# Antibody substitutions at an acidic surface of a putative helicase

Target, a putative helicase from Micrococcaceae (possibly a single domain): MMVRNALFRRVELFADERDRILGELDEVSGWDADAWADAMDDYFDAYDDIYTDAEARSPKLVQIDDNVREHPGIWKVQQTFADPEDNFDWGIRAEVDLAASDDAGYPVLKILSVGEF

Starting antibody Fv: VH: DVQLQESGPSLVKPSQTLSLTCSVTGDSISKRRLSWIRKFPGNRLEYMGFVTKVDDTDYNPSLKSRISITRDTSKNQYYLDLNSVTTEDTATYYCANRSYKYWGQGTLVTVSA VL: DIVLTQSPATLSVTPGNSVSLSCRASQSVNNRLHWYQQKSHESPRLLIKYASELLSGIPSRFSGSGSGTDFTLSINSVETEDFGMYFCQQRTGYPRTFGGGTKLEIK

A model of the two together, with the target as the first chain:
């Protein structure tokens, strides 16, 4: 849905090495262009590519922890990267602020990490 | 593994265009961002710029009016063009990957009348 | 541009002794400070990323420390193969910039 689209848009920008655009999206959560570039440096040292096709967009590669009893007002979400070796050991971990997202009308994400699980 | 190799002329006359090629070997590596760096006599290193898989570029402001970095994915090659060179452009030129982990061997270009 | 100042410019050392090389930034670069070694007639070799993370295959006698504006590369018990140039590099902004280098030479 909207959360999946927001996460996958970041995968598409990552694949195109658009660290400056990613920084504009996520700098308020501490993930500025430099943080995204650091993640890209490490990922592309490990893998030659990151896929953005239909298989990379599979719901199997998105995890949503909606247990608001443990984390009130927050979903914990993860987007796994589809790498050329099918290791699936890298991704985006983020939180969705449910109240802010309802007010904004789109997912308000706080990036926690982009890296190896 | 990734291997990079610079090639081009070793001598260029002032006011001419310095043109270099970086040849890259390795699976899918030609889809990655590649940077050019040069080392002057006296051991000063200078970032020159990069080009990405979608032809996005960044250039050092000191070179912006003179530099062009391009690529040809079908040949796994990246190109540096530096216009209107002077003797101050004499340097060893390197290409490197985005994390600066892989560097070419470098090629010395002398600009002399 | 972020200016990186390395000191000393030249450091003479007898093999077996330990040394520390300084890199200071004109503004905070957080931990985005990286160290390279370059021997004569070779390309630069990345030794340490993010101030203190040693790359695979680099001898454990190399270490890095610091954050913000003040960084140190340490070599414990220098070996003859360690002589050459050492550069720091920041990746907090563009253009990426390098320090002027420290030449490590035999005493």

The site is largely helical and rich in carboxylates, spanning target Ala15 to Arg20 and Ala33 to Asp49. Antibody residues are labelled heavy or light and numbered sequentially along each chain; residues without a chain label belong to the target. All structures and binding effects here are computed predictions, not experimental findings.

## Heavy CDR2, heavy CDR3 and light CDR3

The first candidate combines heavy Val54→Lys and heavy Ser99→Arg. The valine rests against Asp16, while the serine touches Asp41 and hydrogen-bonds to Asp45. Predicted affinity is much lower than at the start. The lysine stays on Asp16 and the arginine pairs with Asp41, but the antibody shifts, losing salt bridges to Asp42 and Asp49. The longer side chains may fit poorly, though neither can be blamed alone.

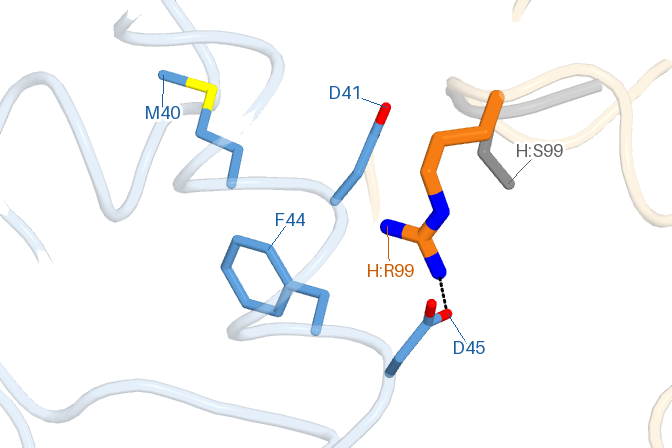
Heavy Ser99→Arg near Asp41 and Asp45, with the old side chain in gray (overlaid on the new pose), the new one in orange and target residues in blue. Here and below, any dashes link polar atoms that lie close in one sampled model; the text follows the consensus of the predictions, so the two can differ.

Light Pro95→Gln changes a residue with no stable target contact. This candidate is predicted to bind much more tightly and becomes the best design so far. The glutamine makes no stable contact either, but light Gly93 now hydrogen-bonds to Asp34 and light Tyr94 to Asp19, while heavy Arg32 takes over Asp49 from heavy Lys31. Removing the proline plausibly lets the loop settle against the target.

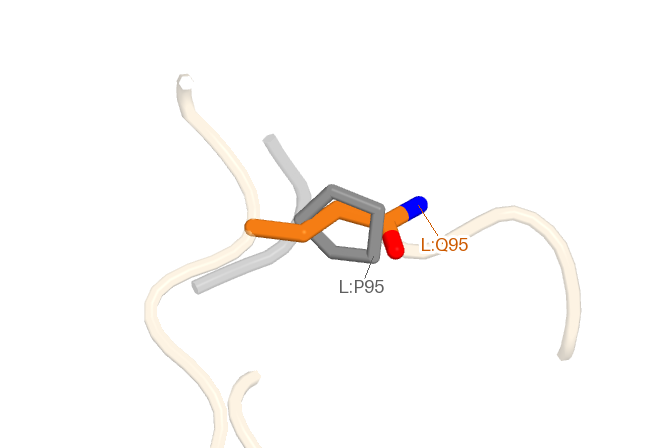
Light Pro95→Gln, with no target residue close enough to draw.

Heavy Asp58→Glu lengthens a side chain that now only grazes Arg20. Predicted affinity is lower. The glutamate forms a salt bridge with Arg20, so the contacts do not explain the decline.

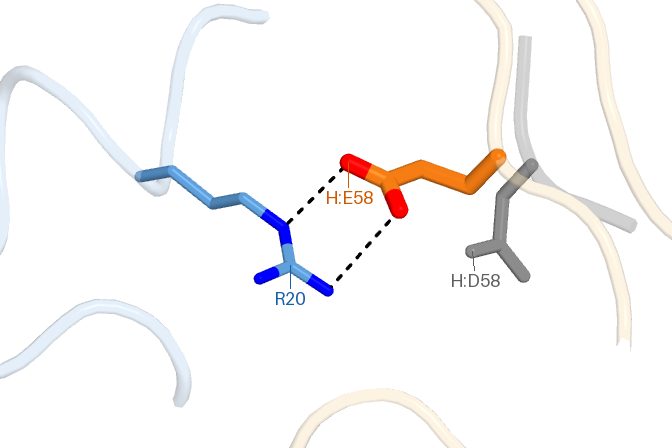
Heavy Asp58→Glu beside Arg20.

Heavy Ser99→His is paired with light Gly93→Arg. The serine contacts Asp41 and Asp45, and the glycine backbone bonds to Asp34. The pair is predicted to bind much more weakly. No reliable binding arrangement emerges, so crowding at either small residue is only a possible explanation.

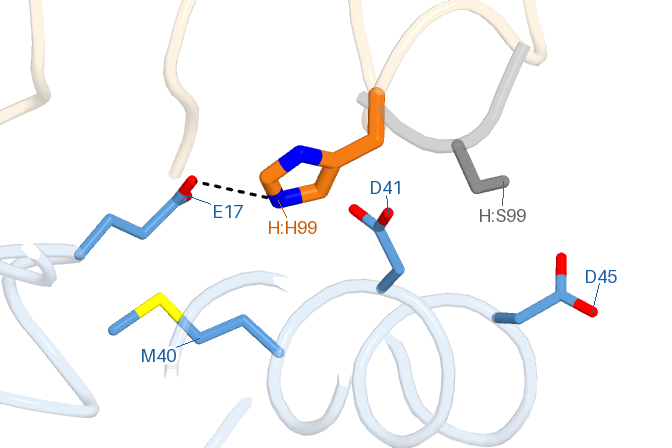
Heavy Ser99→His with Glu17, Met40, Asp41 and Asp45.

Light Tyr94→Phe removes the hydroxyl from a residue that hydrogen-bonds to Asp19 and lies against Asp19 and Arg20. The result is lower predicted affinity. Phenylalanine keeps only the Arg20 contact, and although heavy CDR1 gains interactions, the hydroxyl appears worth keeping.

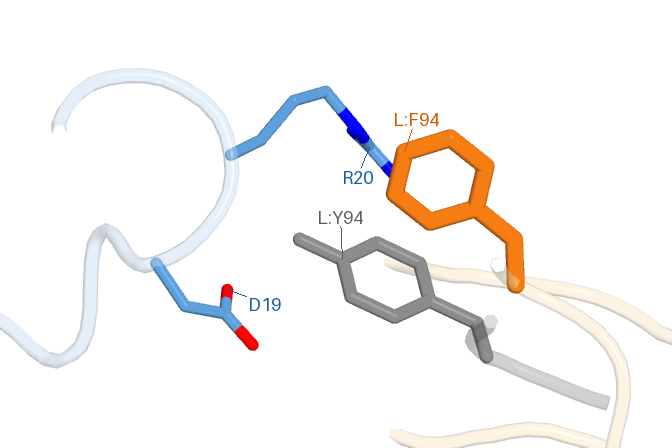
Light Tyr94→Phe beside Asp19 and Arg20.

## The light framework and the heavy loops

Heavy Asp58→Glu returns alongside light Lys49→Arg. The aspartate brushes Arg20, and the framework lysine forms a salt bridge with Asp42. Predicted affinity is higher, and both substitutions are carried forward. The glutamate pairs with Arg20 and the arginine keeps Asp42. New salt bridges join heavy Arg33 to Asp19, heavy Lys101 to Asp45 and light Arg32 to Asp34, while heavy Ser99 and light Arg91 lose contacts. Since the glutamate alone is unfavorable, the arginine makes the difference in this background, perhaps through its longer reach and broader charged group.

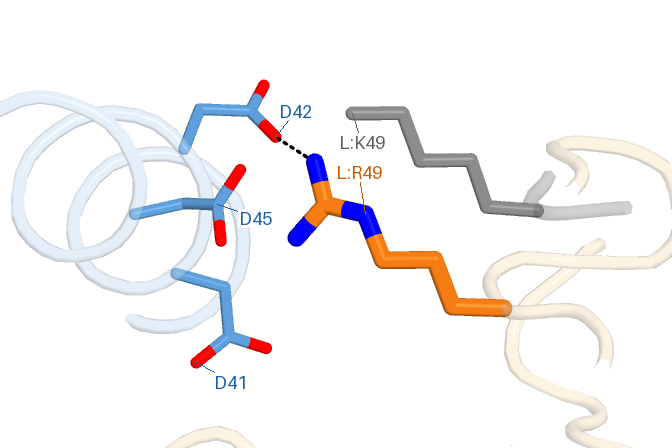
Light Lys49→Arg with Asp41, Asp42 and Asp45.

Heavy Ile29→Lys puts a charge at a position with no lasting target contact. The candidate is predicted to bind more weakly than the best design so far. The lysine finds no partner, and salt bridges elsewhere rearrange. The isoleucine may support the loop from within.

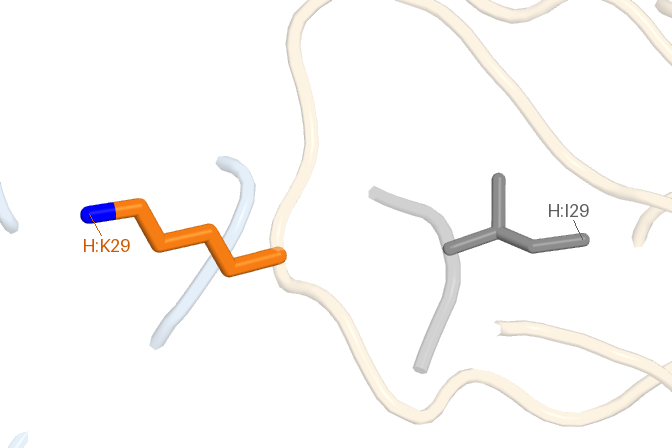
Heavy Ile29→Lys, with the old binder overlaid on the new pose and no target residue in range.

Heavy Arg33→Asn and heavy Arg98→Lys come together. The first arginine contacts Glu17 and Asp19; the second bridges Glu17 and Asp41 and lies against Met40 and Phe44. Predicted affinity is much lower. In a shifted pose, the asparagine contacts Ala15 through Glu17, and the lysine turns to Glu17 and Asp19. Losing the link between the two stretches of the site may matter, but the substitutions are not tested separately.

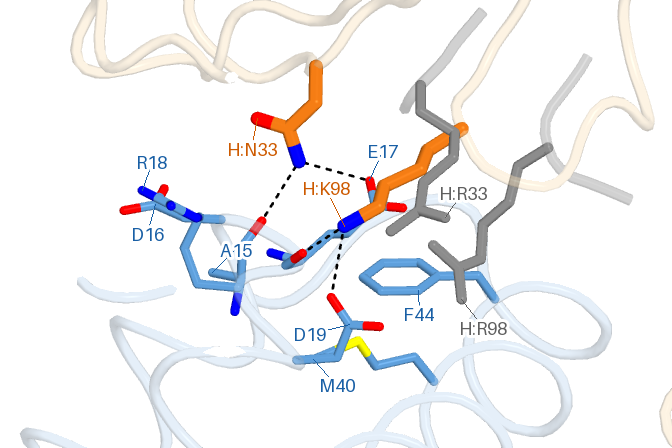
Heavy Arg33→Asn and heavy Arg98→Lys with Ala15 through Asp19, Met40 and Phe44.

The next candidate carries heavy Lys31→His and heavy Arg32→Trp. The lysine skims Glu17 and Asp49, while the arginine bonds to the Ala15 backbone and leans on Glu17 and Phe44. Binding is predicted to be much weaker, and the antibody cannot be placed with confidence. Lost positive charge or added bulk could be responsible.

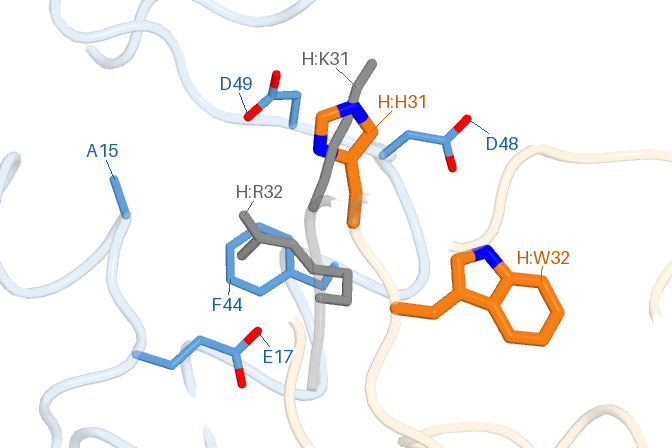
Heavy Lys31→His and heavy Arg32→Trp with Ala15, Glu17, Phe44, Asp48 and Asp49.

Heavy Ser30→Lys replaces a residue that makes no consistent target contact. Predicted affinity is much lower. The lysine also stays unengaged; the heavy chain gains contacts, but light Arg32 loses its bridge to Asp34 and light Tyr50 leaves Asp41. Extra positive charge alone seems insufficient, even on this acidic surface.

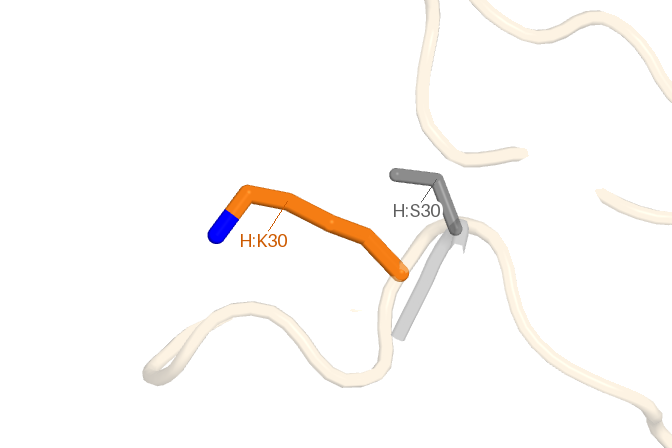
Heavy Ser30→Lys, with the old binder overlaid on the new pose and no target residue in range.

## The light-chain face and heavy CDR2

Light Arg96→Tyr replaces an arginine that pairs with Asp34 in the starting design but by now has no stable contact. The candidate is predicted to bind more tightly and becomes the best design so far. The new tyrosine does not engage the target, but light Tyr94 gains contact with Ala33. The benefit is probably indirect, through the shape of the loop.

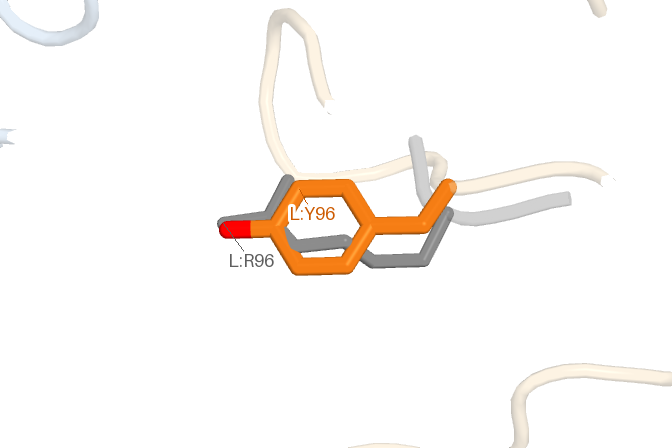
Light Arg96→Tyr, with no target residue close enough to draw.

Light Thr92→Ile alters a residue in glancing contact with Asp34. Predicted affinity is essentially unchanged, and threonine stays. Isoleucine touches Asp34 just as lightly, and light Tyr94 loses Ala33, which suggests that the Ala33 contact matters little by itself.

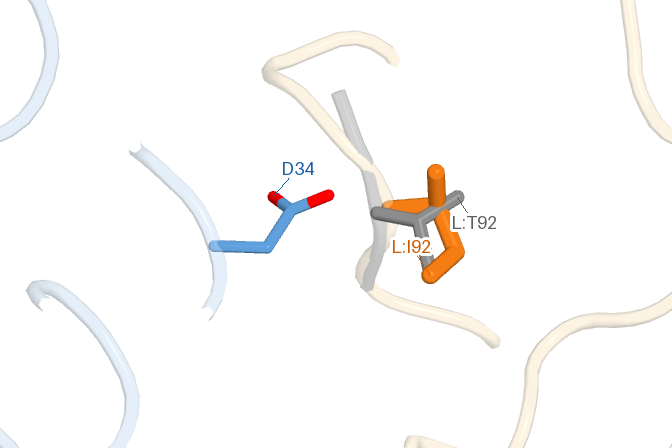
Light Thr92→Ile beside Asp34.

Heavy Glu58→Asp and light Arg49→Leu change the salt-bridge partners of Arg20 and Asp42, respectively. Together they give lower predicted affinity. The aspartate still pairs with Arg20, whereas the leucine has no stable contact, and light Tyr94 loses some of its interactions. The missing bridge to Asp42 is a plausible cause, though it is not isolated.

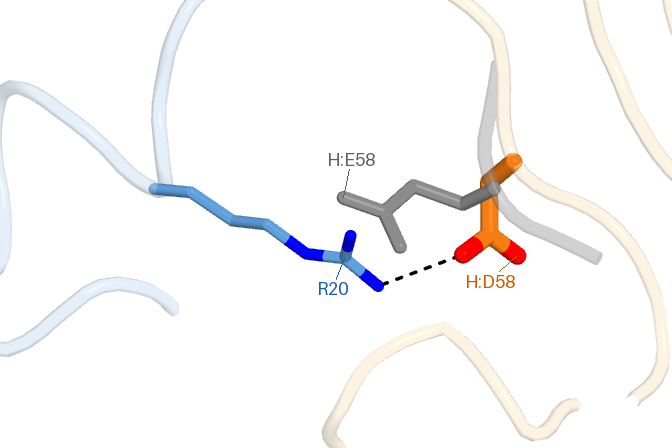
Heavy Glu58→Asp beside Arg20.

Light Arg32→Asn shortens a side chain that lies across Asp34 and Asp38 and forms a salt bridge with the latter. This candidate is predicted to bind much more weakly. Asparagine scarcely reaches Asp34, and heavy Lys53 also loses Asp16. The position appears to need length, positive charge or both.

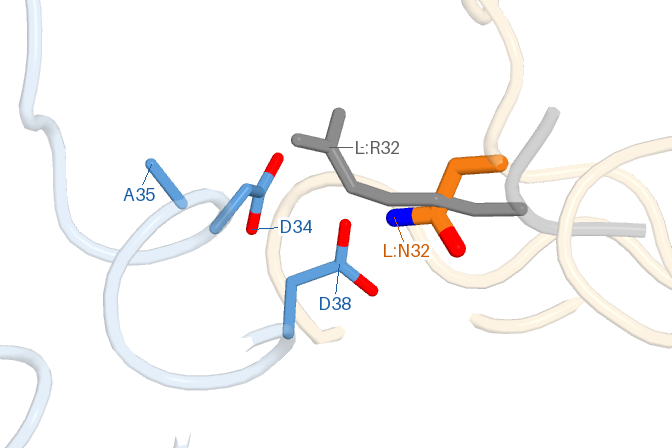
Light Arg32→Asn with Asp34, Ala35 and Asp38.

Light Thr92→Gln revisits the threonine at the edge of Asp34. Predicted affinity is about the same, so the substitution is not kept. Like isoleucine, glutamine only grazes Asp34, consistent with a tolerant peripheral position.

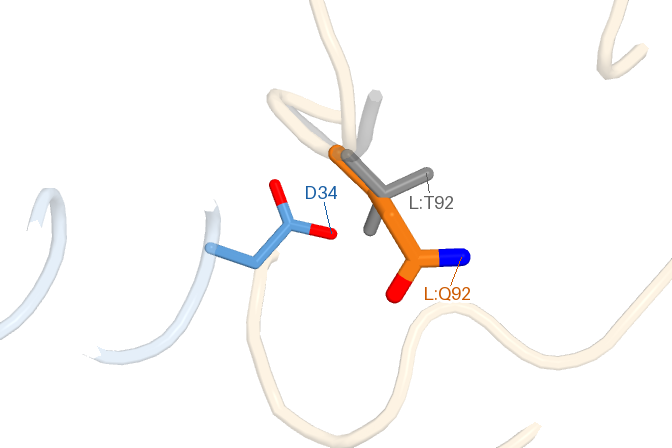
Light Thr92→Gln beside Asp34.

Light Tyr50→Glu is combined with light Tyr94→Glu. The first tyrosine touches and hydrogen-bonds to Asp38 and Asp41; the second contacts Asp19, Arg20 and Ala33. Predicted affinity is much lower, with no dependable pose. Repulsion between carboxylates and loss of ring packing are both likely contributors.

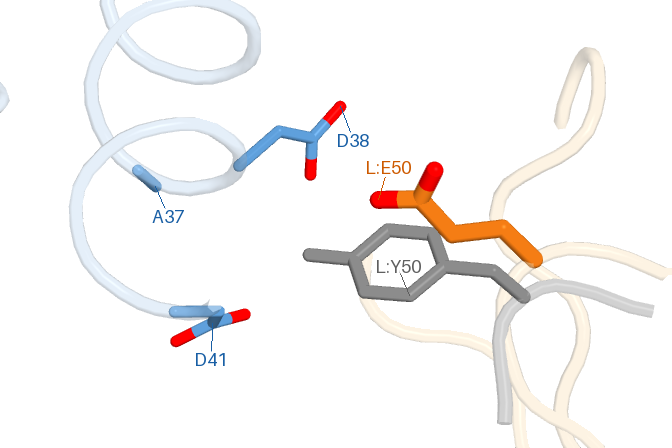
Light Tyr50→Glu with Ala37, Asp38 and Asp41.

Heavy Val54→His replaces the valine resting on Asp16. The candidate is predicted to bind much more weakly. Histidine keeps Asp16 and adds a hydrogen bond to Arg18, so its own contacts do not explain the loss. Elsewhere, heavy Asp27 approaches the like-charged Asp48 and light Tyr50 loses its packing against Asp41, hinting that the larger residue disturbs the wider fit.

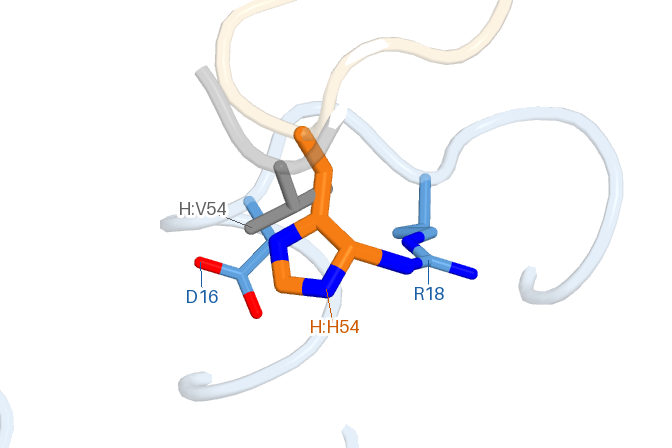
Heavy Val54→His with Asp16 and Arg18.

## The whole interface

The best design overall: VH: DVQLQESGPSLVKPSQTLSLTCSVTGDSISKRRLSWIRKFPGNRLEYMGFVTKVDDTEYNPSLKSRISITRDTSKNQYYLDLNSVTTEDTATYYCANRSYKYWGQGTLVTVSA VL: DIVLTQSPATLSVTPGNSVSLSCRASQSVNNRLHWYQQKSHESPRLLIRYASELLSGIPSRFSGSGSGTDFTLSINSVETEDFGMYFCQQRTGYQYTFGGGTKLEIK

It carries heavy Asp58→Glu, light Lys49→Arg, light Pro95→Gln and light Arg96→Tyr. Its predicted affinity is much higher than that of the starting design, and its interface is modelled with confidence.

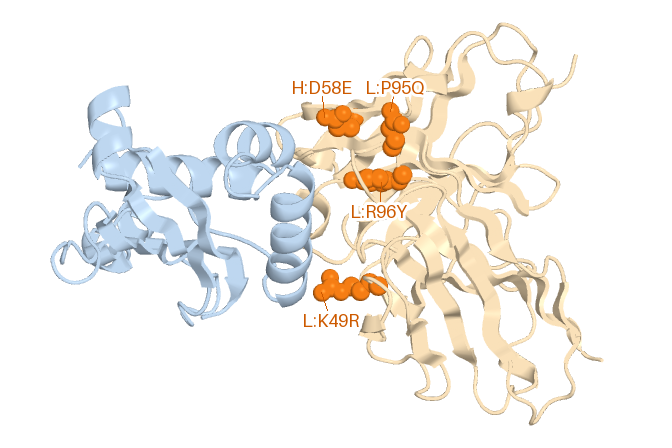
The final complex, with the target in pale blue, the binder in pale orange and side chains that differ from the start as orange spheres.

The predictions favor positive side chains placed to meet particular carboxylates: heavy Arg33 at Asp19, heavy Arg98 between Glu17 and Asp41, light Arg32 at Asp38 and light Arg49 at Asp42. Heavy Lys53 and heavy Lys101 extend this pattern, and heavy Arg32 lies against Phe44. Acidic residues find partners at Arg18 and Arg20, through heavy Asp56 and heavy Glu58. Tyrosines at light 50 and 94 supply both packing and hydrogen bonds. Glutamine at light 95 and tyrosine at light 96 are favored without stable contacts of their own, while light 92 tolerates both replacements tried.

The predictions disfavor candidates that enlarge heavy 54 or 99, add lysine at heavy 29 or 30, remove the contacting arginines, or exchange the contacting tyrosines for acids, although several of these changes are tested only in pairs. A new salt bridge or hydrogen bond does not by itself raise predicted affinity, and it has to be judged together with the rest of the interface.